# Mutations of a minibinder against a Sulfurovum thioredoxin family protein

The target was a thioredoxin family protein from Sulfurovum.

Target sequence: MKLFLISILFIGTLFATDAKEAAEKLDVESNFATALKKARSEKKMLVMVIVKKGCRWCDKMVYGTLVEPEVKEALKNYVTLIVDKDDAYPNVFKEDFFPSIFYIDQNSQKNVYENVGYIGKKCFLNDLRESLKTRDELFR

Starting minibinder sequence: QQERREFFLRLIKEFMELFSGNPRAAAALKKFYRRIKEEEDPDDEEFEDDQEFFEDFIKELMQQ

Co-folded model of the target and the binder:
């Protein structure tokens, strides 16, 4: 009886979006300051995906779109960061709707593009390509 | 289809006006509108996901 109750609670937590768990599974960053330093060091744009717990569209983003082989390959040219809405990152990036995605120039810390909502593979790959092109034109 | 997409964009704009008294909601709707308008040739599944997300998004706004 006690083991069933524990198992039920544990199963429930496995289905909720957890930013640190997602970042670990995808082998991406989970801390803004660390990710920004890495992005600057590697001369790569920072892509920040902001999620909240209990968000099914966040789950679909981090465990659907971001796990696609084509997306993972494209993201090698970026530093990817997954944070919870309540984690420490600049207030200018705080949003009320999730998931939210910011495409950030690592040197100026300015976003060149931003989206709200779930984005599928095809559209996300296009956003990655266009944001890098825009960053290169604006912040060479 | 293109007609479905144009109807969806018009619907998002109507909700942008409805929520004009809530600046954060209006700003988020504007970002979503831009993304849908700028999407290149989404497949049927992607378009259906966009519509379902929008419905959930509006439902959340109505509860605030």
């Amino acid at each position: 009886m006690k083991l069933f109750l524990i198992s039920i609670l544990f199963i429930g937590t496995l289905f909720a979006t957890d930013a640190k768990e997602a970042a670990e599974k995808l082998d991406v960053e989970s801390n803004f300051a660390t990710a920004l330093k890495k992005a600057r060091s590697e001369k790569k744009m920072l892509v920040m995906v902001i999620v909240k717990k209990g968000c099914r569209w966040c789950d679909k983003m981090v465990y659907g779109t971001l796990v696609e082989p084509e997306v993972k390959e494209a993201l090698k040219n970026y530093v990817t960061l997954i944070v919870d809405k309540d984690d420490a990152y600049p207030n200018v990036f705080k949003e009320d709707f999730f998931p939210s995605i910011f495409y950030i120039d690592q040197n100026s810390q300015k976003n060149v593009y931003e989206n709200v909502g779930y984005i599928g593979k095809k559209c996300f790959l296009n956003d990655l390509r266009e944001s890098l092109k825009t960053r290169d034109e604006l912040f060479r | 289809q293109q007609e479905r997409r144009e109807f969806f964009l018009r619907l998002i704009k109507e909700f942008m006006e409805l929520f004009s008294g809530n600046p954060r909601a209006a700003a988020a709707l504007k970002k979503f509108y831009r993304r849908i308008k700028e999407e290149e040739d989404p497949d049927d599944e992607e378009f259906e996901d966009d519509q379902e997300f929008f419905e959930d998004f509006i439902k959340e706004l109505m509860q605030q």

All structures and binding changes described here came from a computational model assessing predicted interfaces, and none was measured.

## Helices 2 and 3 of the binder

The first mutant was Arg35Ser + Leu61Gln. In the starting design, which served as the initial reference, Arg35 on helix 2 lay against the target's Asn115 and Ile119 and hydrogen-bonded to the backbone of Tyr118, while Leu61 on helix 3 touched the target's Phe97. The mutant came out far behind in the prediction and was discarded. It could not be placed reliably on the target. Serine lacks arginine's reach and glutamine is a more polar partner for an aromatic ring, so either change could have been responsible.

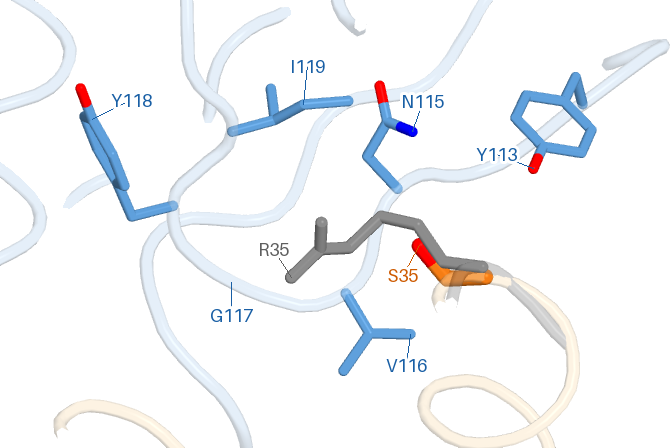
Arg35Ser beside the target's Tyr113 and Asn115 to Ile119, with the old side chain in gray, the new one in orange and target residues in blue. In every panel, a dashed line is a polar contact in that particular model; the description keeps to bonds found in a majority of the models.

Asp49Glu + Asp56Ser altered two acids on helix 3. Asp49 had rested against the target's Trp57 and Tyr118 and formed a salt bridge with Lys60, and Asp56 had paired with the target's Arg56 and hydrogen-bonded to Trp57. The prediction put this mutant behind, so the reference stood. Glu49 kept the Lys60 bridge and the Tyr118 contact but left Trp57. Ser56 hydrogen-bonded to Arg56 and Trp57 without supplying a charge, and the binder's Glu52 also lost its bridge to Arg56. Weaker charge pairing may have contributed, though the mutations were not tested separately.

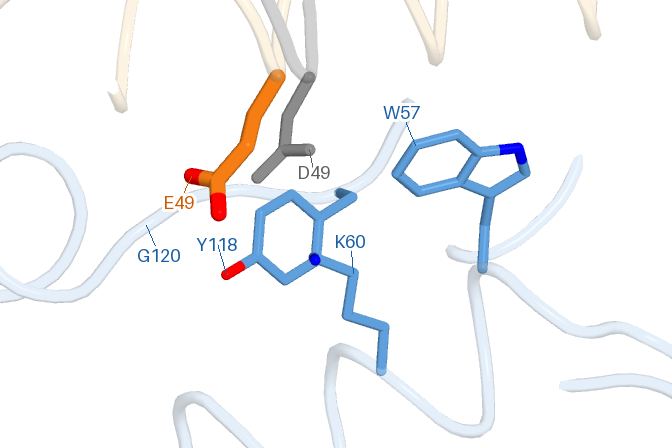
Asp49Glu with the target's Trp57, Lys60, Tyr118 and Gly120.

Glu52Ile + Phe57Tyr lay on the same helix, where Glu52 had bridged to the target's Arg56 and touched Trp57, and Phe57 had met the target's Phe97. This pair also came out behind in the prediction and was dropped. Ile52 retained only the Trp57 contact, and Tyr57 stayed against Phe97. Helix 2 gained contacts with the target's Val116, but the binder's Arg35 left Asn115 and its Leu61 left Phe97. The added hydroxyl may have crowded the residues around Phe97, although neither mutation could be singled out.

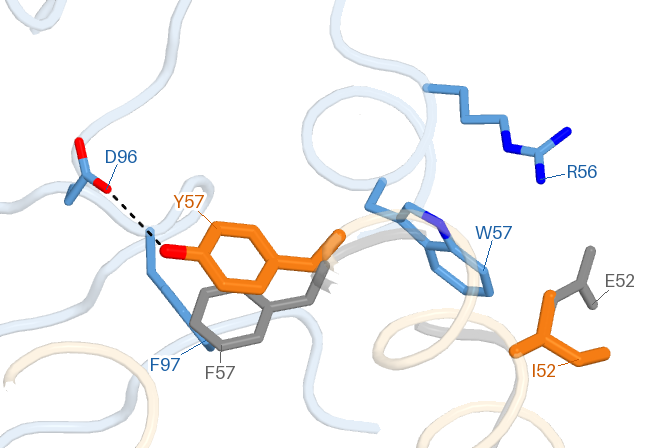
Glu52Ile + Phe57Tyr with the target's Arg56, Trp57, Asp96 and Phe97.

Glu38Asn shortened and neutralized a helix 2 residue that had hydrogen-bonded to the target's Tyr113. The mutant came out about level in the prediction and was not adopted. Asn38 gave up that bond and only grazed the target's Asn126, suggesting that the bond had contributed little.

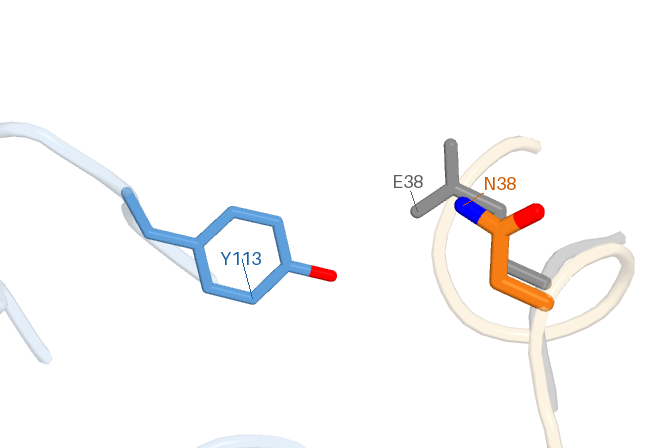
Glu38Asn near the target's Tyr113.

Arg24Ile replaced a helix 2 residue that had lain against Asp96, in a target loop, and formed a salt bridge with it. It came out ahead in the prediction and became the reference. Ile24 still touched Asp96, and the binder's Arg35 gained a hydrogen bond to the backbone of the target's Val116. The salt bridge was evidently dispensable, perhaps because an exposed ion pair gains little over leaving both charges in water.

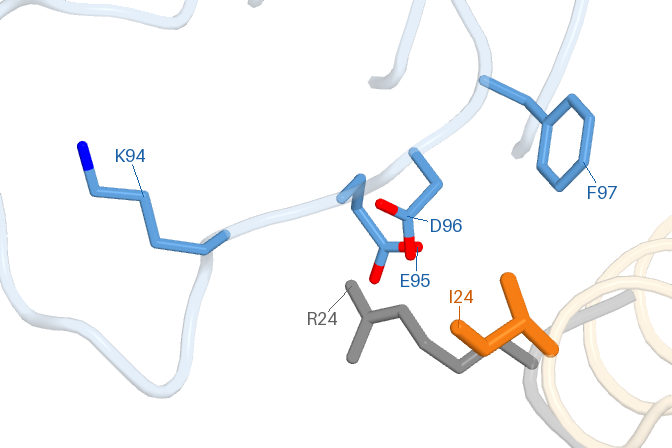
Arg24Ile beside the target's Lys94, Glu95, Asp96 and Phe97.

## The binder around target residues 113 to 123

Glu46Ala trimmed a helix 3 side chain that had contacted the target's Gly120, Lys122 and Cys123 and hydrogen-bonded to the backbone of the latter two. The mutant fell behind in the prediction and was set aside. Ala46 made no lasting contact, and the binder's Arg35 lost its bond to Val116. A methyl group probably could not replace a side chain long and polar enough to engage the backbone where the target's loop entered a helix.

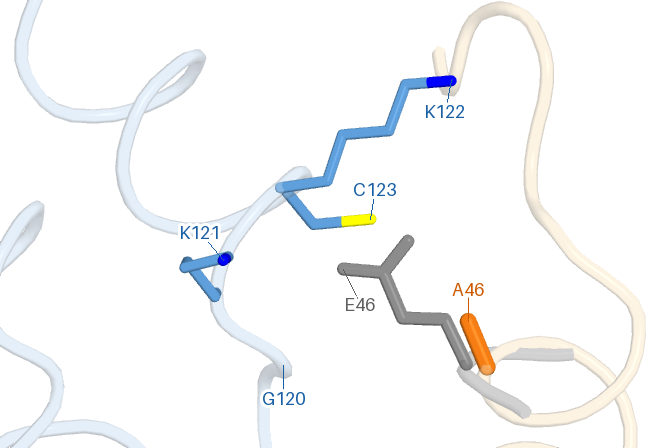
Ala in place of Glu46, facing the target's Gly120, Lys121, Lys122 and Cys123.

Ala25Gly removed a methyl group from helix 2 at a position with no persistent target contact. The prediction placed it ahead, and it was carried forward. Gly25 made no lasting contact either, but the binder's Phe32 now met the target's Val116, and Glu38 recovered its bond to Tyr113. Glycine usually destabilizes helices, so the gain may have reflected a small adjustment in how helix 2 was seated.

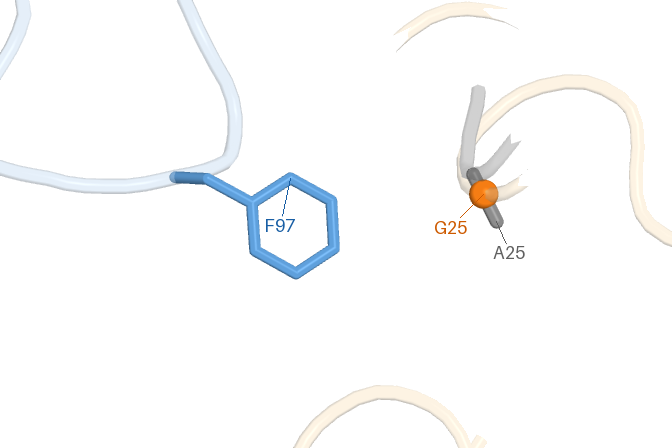
Ala25Gly with the target's Phe97.

Arg35Thr came next. In this reference, Arg35 lay along the target's Asn115 and Ile119 and hydrogen-bonded to the backbone of Val116, Gly117 and Tyr118. The mutant came out far behind in the prediction and was rejected. No dependable binding geometry emerged. Arginine can lay its long stem across a surface while its guanidinium group donates hydrogen bonds to backbone carbonyls, and threonine was presumably too short to do the same.

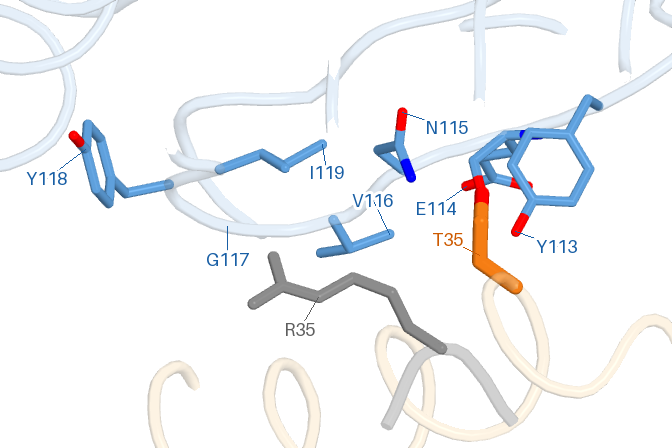
Arg35Thr against the target segment from Tyr113 to Ile119.

Ala27Arg put a long, charged side chain at a helix 2 position that had not engaged the target. It landed far behind in the prediction and was not kept. Arg27 found no stable partner, while Arg35 lost its bonds to the backbone of the target's Val116 and Gly117. The bulkier residue may have shifted the helix, but its own contacts offered no explanation.

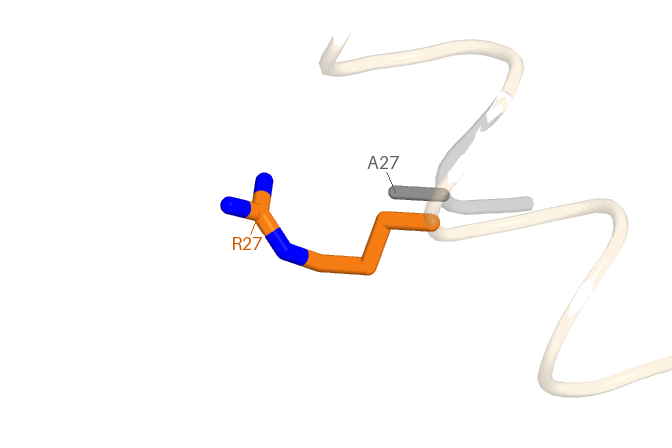
Ala27Arg, with no target residue near enough to be drawn.

Arg35Ile + Asp56Trp placed hydrophobic residues at two polar sites. Arg35 had bonded to the target backbone from Val116 to Tyr118, and Asp56 to the side chains of the target's Arg56 and Trp57. The prediction left this mutant far behind, and the reference was unchanged. Its position on the target was uncertain. Isoleucine has no side-chain hydrogen-bond donor and tryptophan cannot form a salt bridge, so both mutations were plausible liabilities.

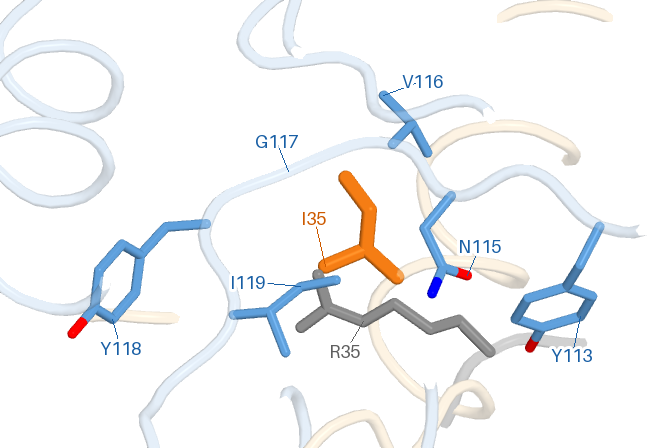
Arg35Ile laid onto the reference pose, with the target's Tyr113 and Asn115 to Ile119.

## Contacts with the target's Trp57, Phe97 and Val116

Glu52Gly + Phe57Met changed the helix 3 acid that had met the target's Arg56 and Trp57, together with the ring that had touched Phe97. This mutant came out ahead in the prediction and took over as the reference. Gly52 only brushed Arg56 and Trp57, Met57 maintained the Phe97 contact, and the binder's Phe53 now reached the target's Val116. Flexible methionine may have fitted more easily than phenylalanine or tyrosine, or removing the side chain at 52 may have let the helix settle. The credit could not be divided, but the Glu52 salt bridge was not essential.

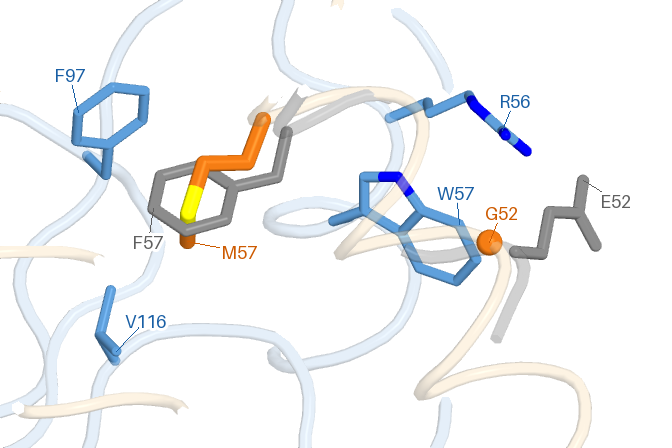
Glu52Gly + Phe57Met with the target's Arg56, Trp57, Phe97 and Val116.

Arg35Thr was then made in the new reference, where Arg35 still touched the target's Asn115 and Ile119 and bonded to the backbone from Val116 to Tyr118. Again the mutant finished far behind in the prediction and was discarded. This time Thr35 was modelled with a hydrogen bond to the Val116 backbone, but without arginine's other contacts. The binder's Phe32 also left Val116, and Glu38 left Tyr113. A short hydroxyl side chain apparently could not hold the whole segment.

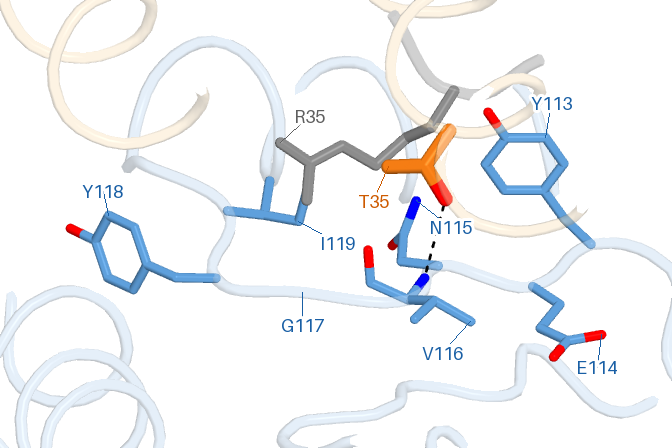
Arg35Thr beside the target's strand and loop from Tyr113 to Ile119.

Ala27Arg was also repeated, at a position where alanine still had no regular partner on the target. It came out far behind in the prediction and was dropped. Arg27 now formed salt bridges with the target's Glu95 and Asp96. However, the binder's Arg35 lost its bond to Gly117, and Glu46 lost its side-chain contact with Lys122 and its bond to the Cys123 backbone. With or without salt bridges, arginine here seemed to disturb more valuable contacts elsewhere.

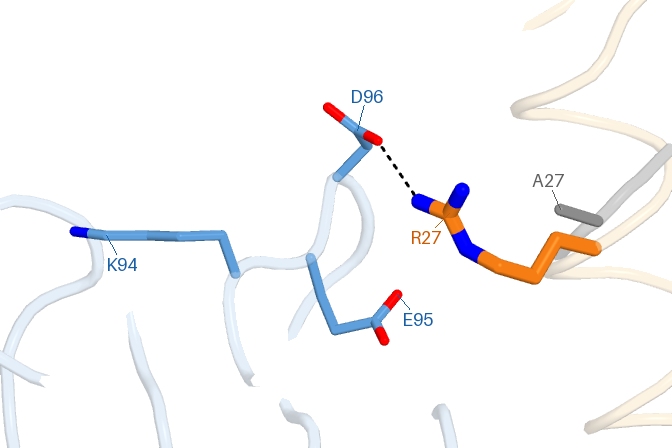
Ala27Arg with the target's Lys94, Glu95 and Asp96.

Phe32Leu reduced the helix 2 side chain that had rested on the target's Val116. The prediction ranked it behind, and Phe32 was retained. Leu32 scarcely reached Val116. New links joined the binder's Arg34 to Asn115 and its Glu45 to Lys60, but Arg35 lost its bonds to Gly117 and Tyr118, and Glu46 left Gly120. The larger ring probably filled this hydrophobic space better and may have steadied the neighboring polar contacts.

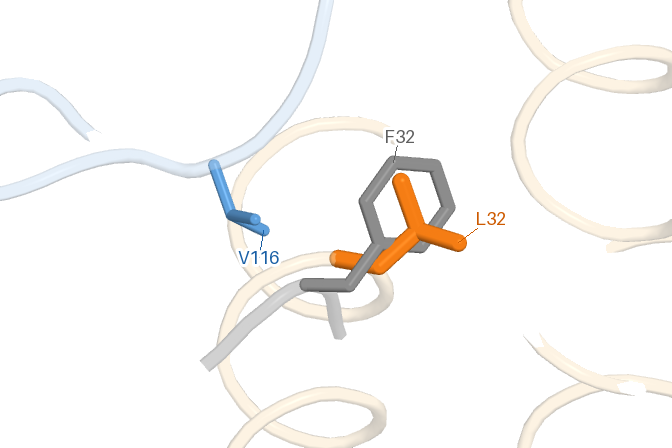
Phe32Leu next to the target's Val116.

## Helix 1, the connecting loop and the target's Lys122 region

Phe8Ile lay in the binder's first helix, where phenylalanine had made no sustained target contact. The mutant came out far behind in the prediction and was rejected. Ile8 likewise stayed off the target, yet the binder's Arg35 lost its bond to Gly117, and Glu46 lost its Gly120 contact and its bond to the Lys122 backbone. The effect was presumably indirect, with Phe8 perhaps supporting the fold that positioned helices 2 and 3.

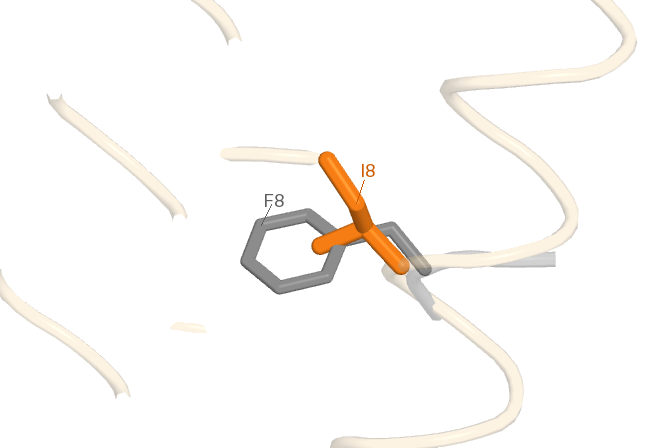
Phe8Ile, with no target residue within drawing range.

Asp41Tyr altered the loop between those helices. Asp41 had held the target's Lys122 through a salt bridge and a hydrogen bond from its own backbone. Behind in the prediction, this mutant was not taken further. Tyr41 did not engage the target. The binder's Pro42 met Lys122 and its Lys31 met Val116, but Glu46 no longer lay against Lys122, and Arg35 lost its bonds to Gly117 and Tyr118. A small acid probably suited the lysine better than a bulky neutral ring.

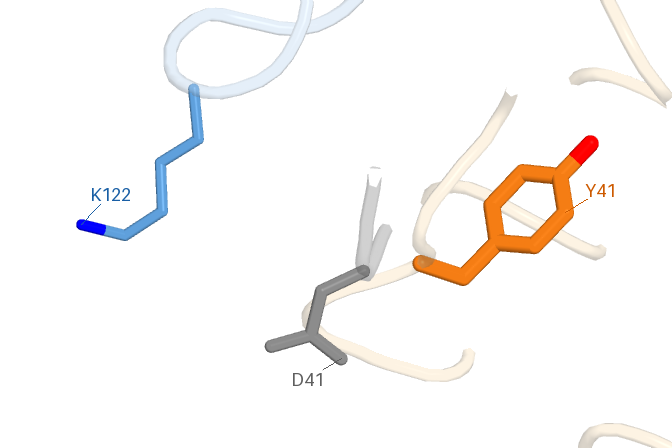
Asp41Tyr beside the target's Lys122.

Glu46Gln removed the charge but kept the length of the side chain that had touched the target's Gly120, Lys122 and Cys123 and bonded to the backbone of the latter two. It came out ahead in the prediction and became the reference. Gln46 hydrogen-bonded to the Gly120 backbone and lay against Cys123. The binder's Lys31, Arg34 and Asp41 gained contacts with Val116, Asn115 and Lys122, respectively. Together with Glu46Ala, this suggested that reach and hydrogen bonding mattered more than charge, and an amide can both donate and accept. Arg35 lost its Gly117 bond here too, so that loss alone was unlikely to explain the earlier setbacks.

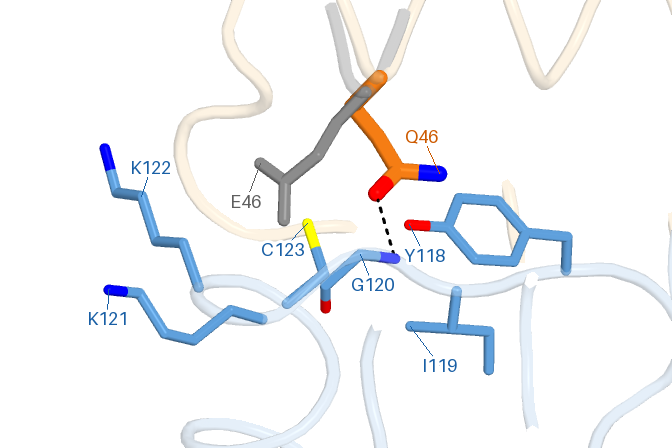
Glu46Gln with the target segment from Tyr118 to Cys123.

Arg35Thr was tested in this background, in which Arg35 touched the target's Asn115 and Ile119 and bonded to the backbone of Val116 and Tyr118. The prediction once more put it far behind, and arginine stayed. The mutant had no reliable placement on the target, suggesting that the accumulated mutations had not relieved the dependence on arginine's reach.

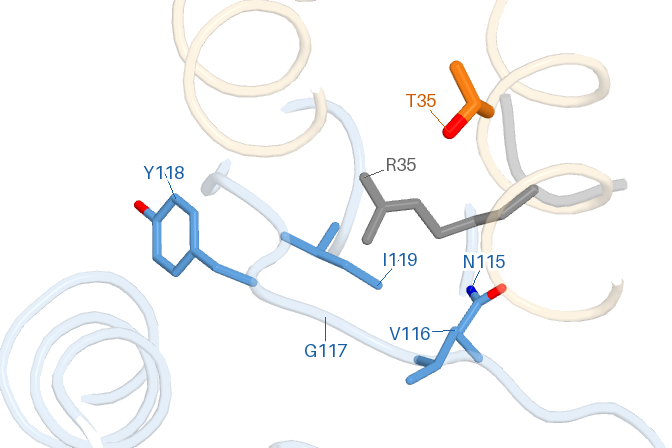
Arg35Thr laid onto the reference pose, with the target's Asn115 to Ile119.

## The resulting design and the target's preferences

The best design carried Arg24Ile + Ala25Gly + Glu46Gln + Glu52Gly + Phe57Met. It came out far ahead of the starting design in the prediction, and its interface was modelled with confidence.

Final sequence: QQERREFFLRLIKEFMELFSGNPIGAAALKKFYRRIKEEEDPDDEQFEDDQGFFEDMIKELMQQ

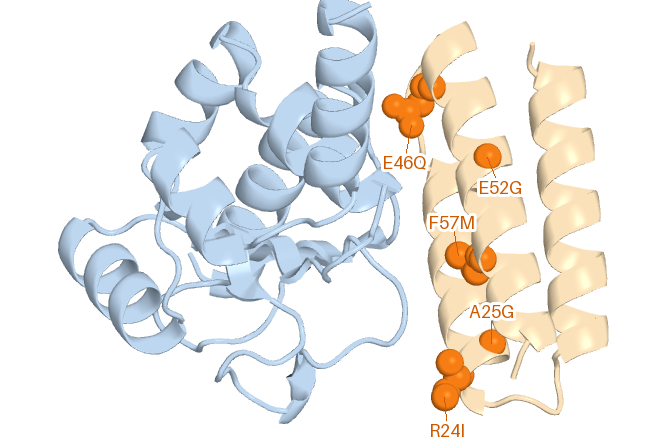
The final complex, with the target in pale blue, the binder in pale orange and the side chains that differ from the start as orange spheres.

Above all, the predictions favored arginine at binder position 35, reaching along the target's Asn115 to Ile119 and bonding to its backbone. Every mutant lacking it fell far behind. They also favored a large hydrophobic ring at 32 against Val116, a long neutral amide at 46 beside Gly120 and Cys123, and a small acid at 41 opposite Lys122.

On helix 3, the preferred design kept Asp49 and Asp56 facing the target's Lys60 and Arg56, and Phe53 against Trp57 and Val116. Ala28 from helix 2 joined Met57 and Leu61 around the target's Phe97, while Lys31 paired with Glu95 and Glu114 and Arg34 bonded to the Tyr113 to Asn115 strand. These positions were either unmutated or changed only in pairs, so their individual requirements remained less certain.

Salt bridges from binder positions 24 and 52 were dispensable, with isoleucine favored at 24 and glycine accepted at 52 alongside Met57. Away from direct contact, the predictions favored glycine at 25, alanine at 27 and phenylalanine at 8. They argued against shortening residues 35 or 46, shrinking the rings at 8 or 32, putting a bulky neutral residue at 41, and introducing arginine at 27, even where it offered new salt bridges.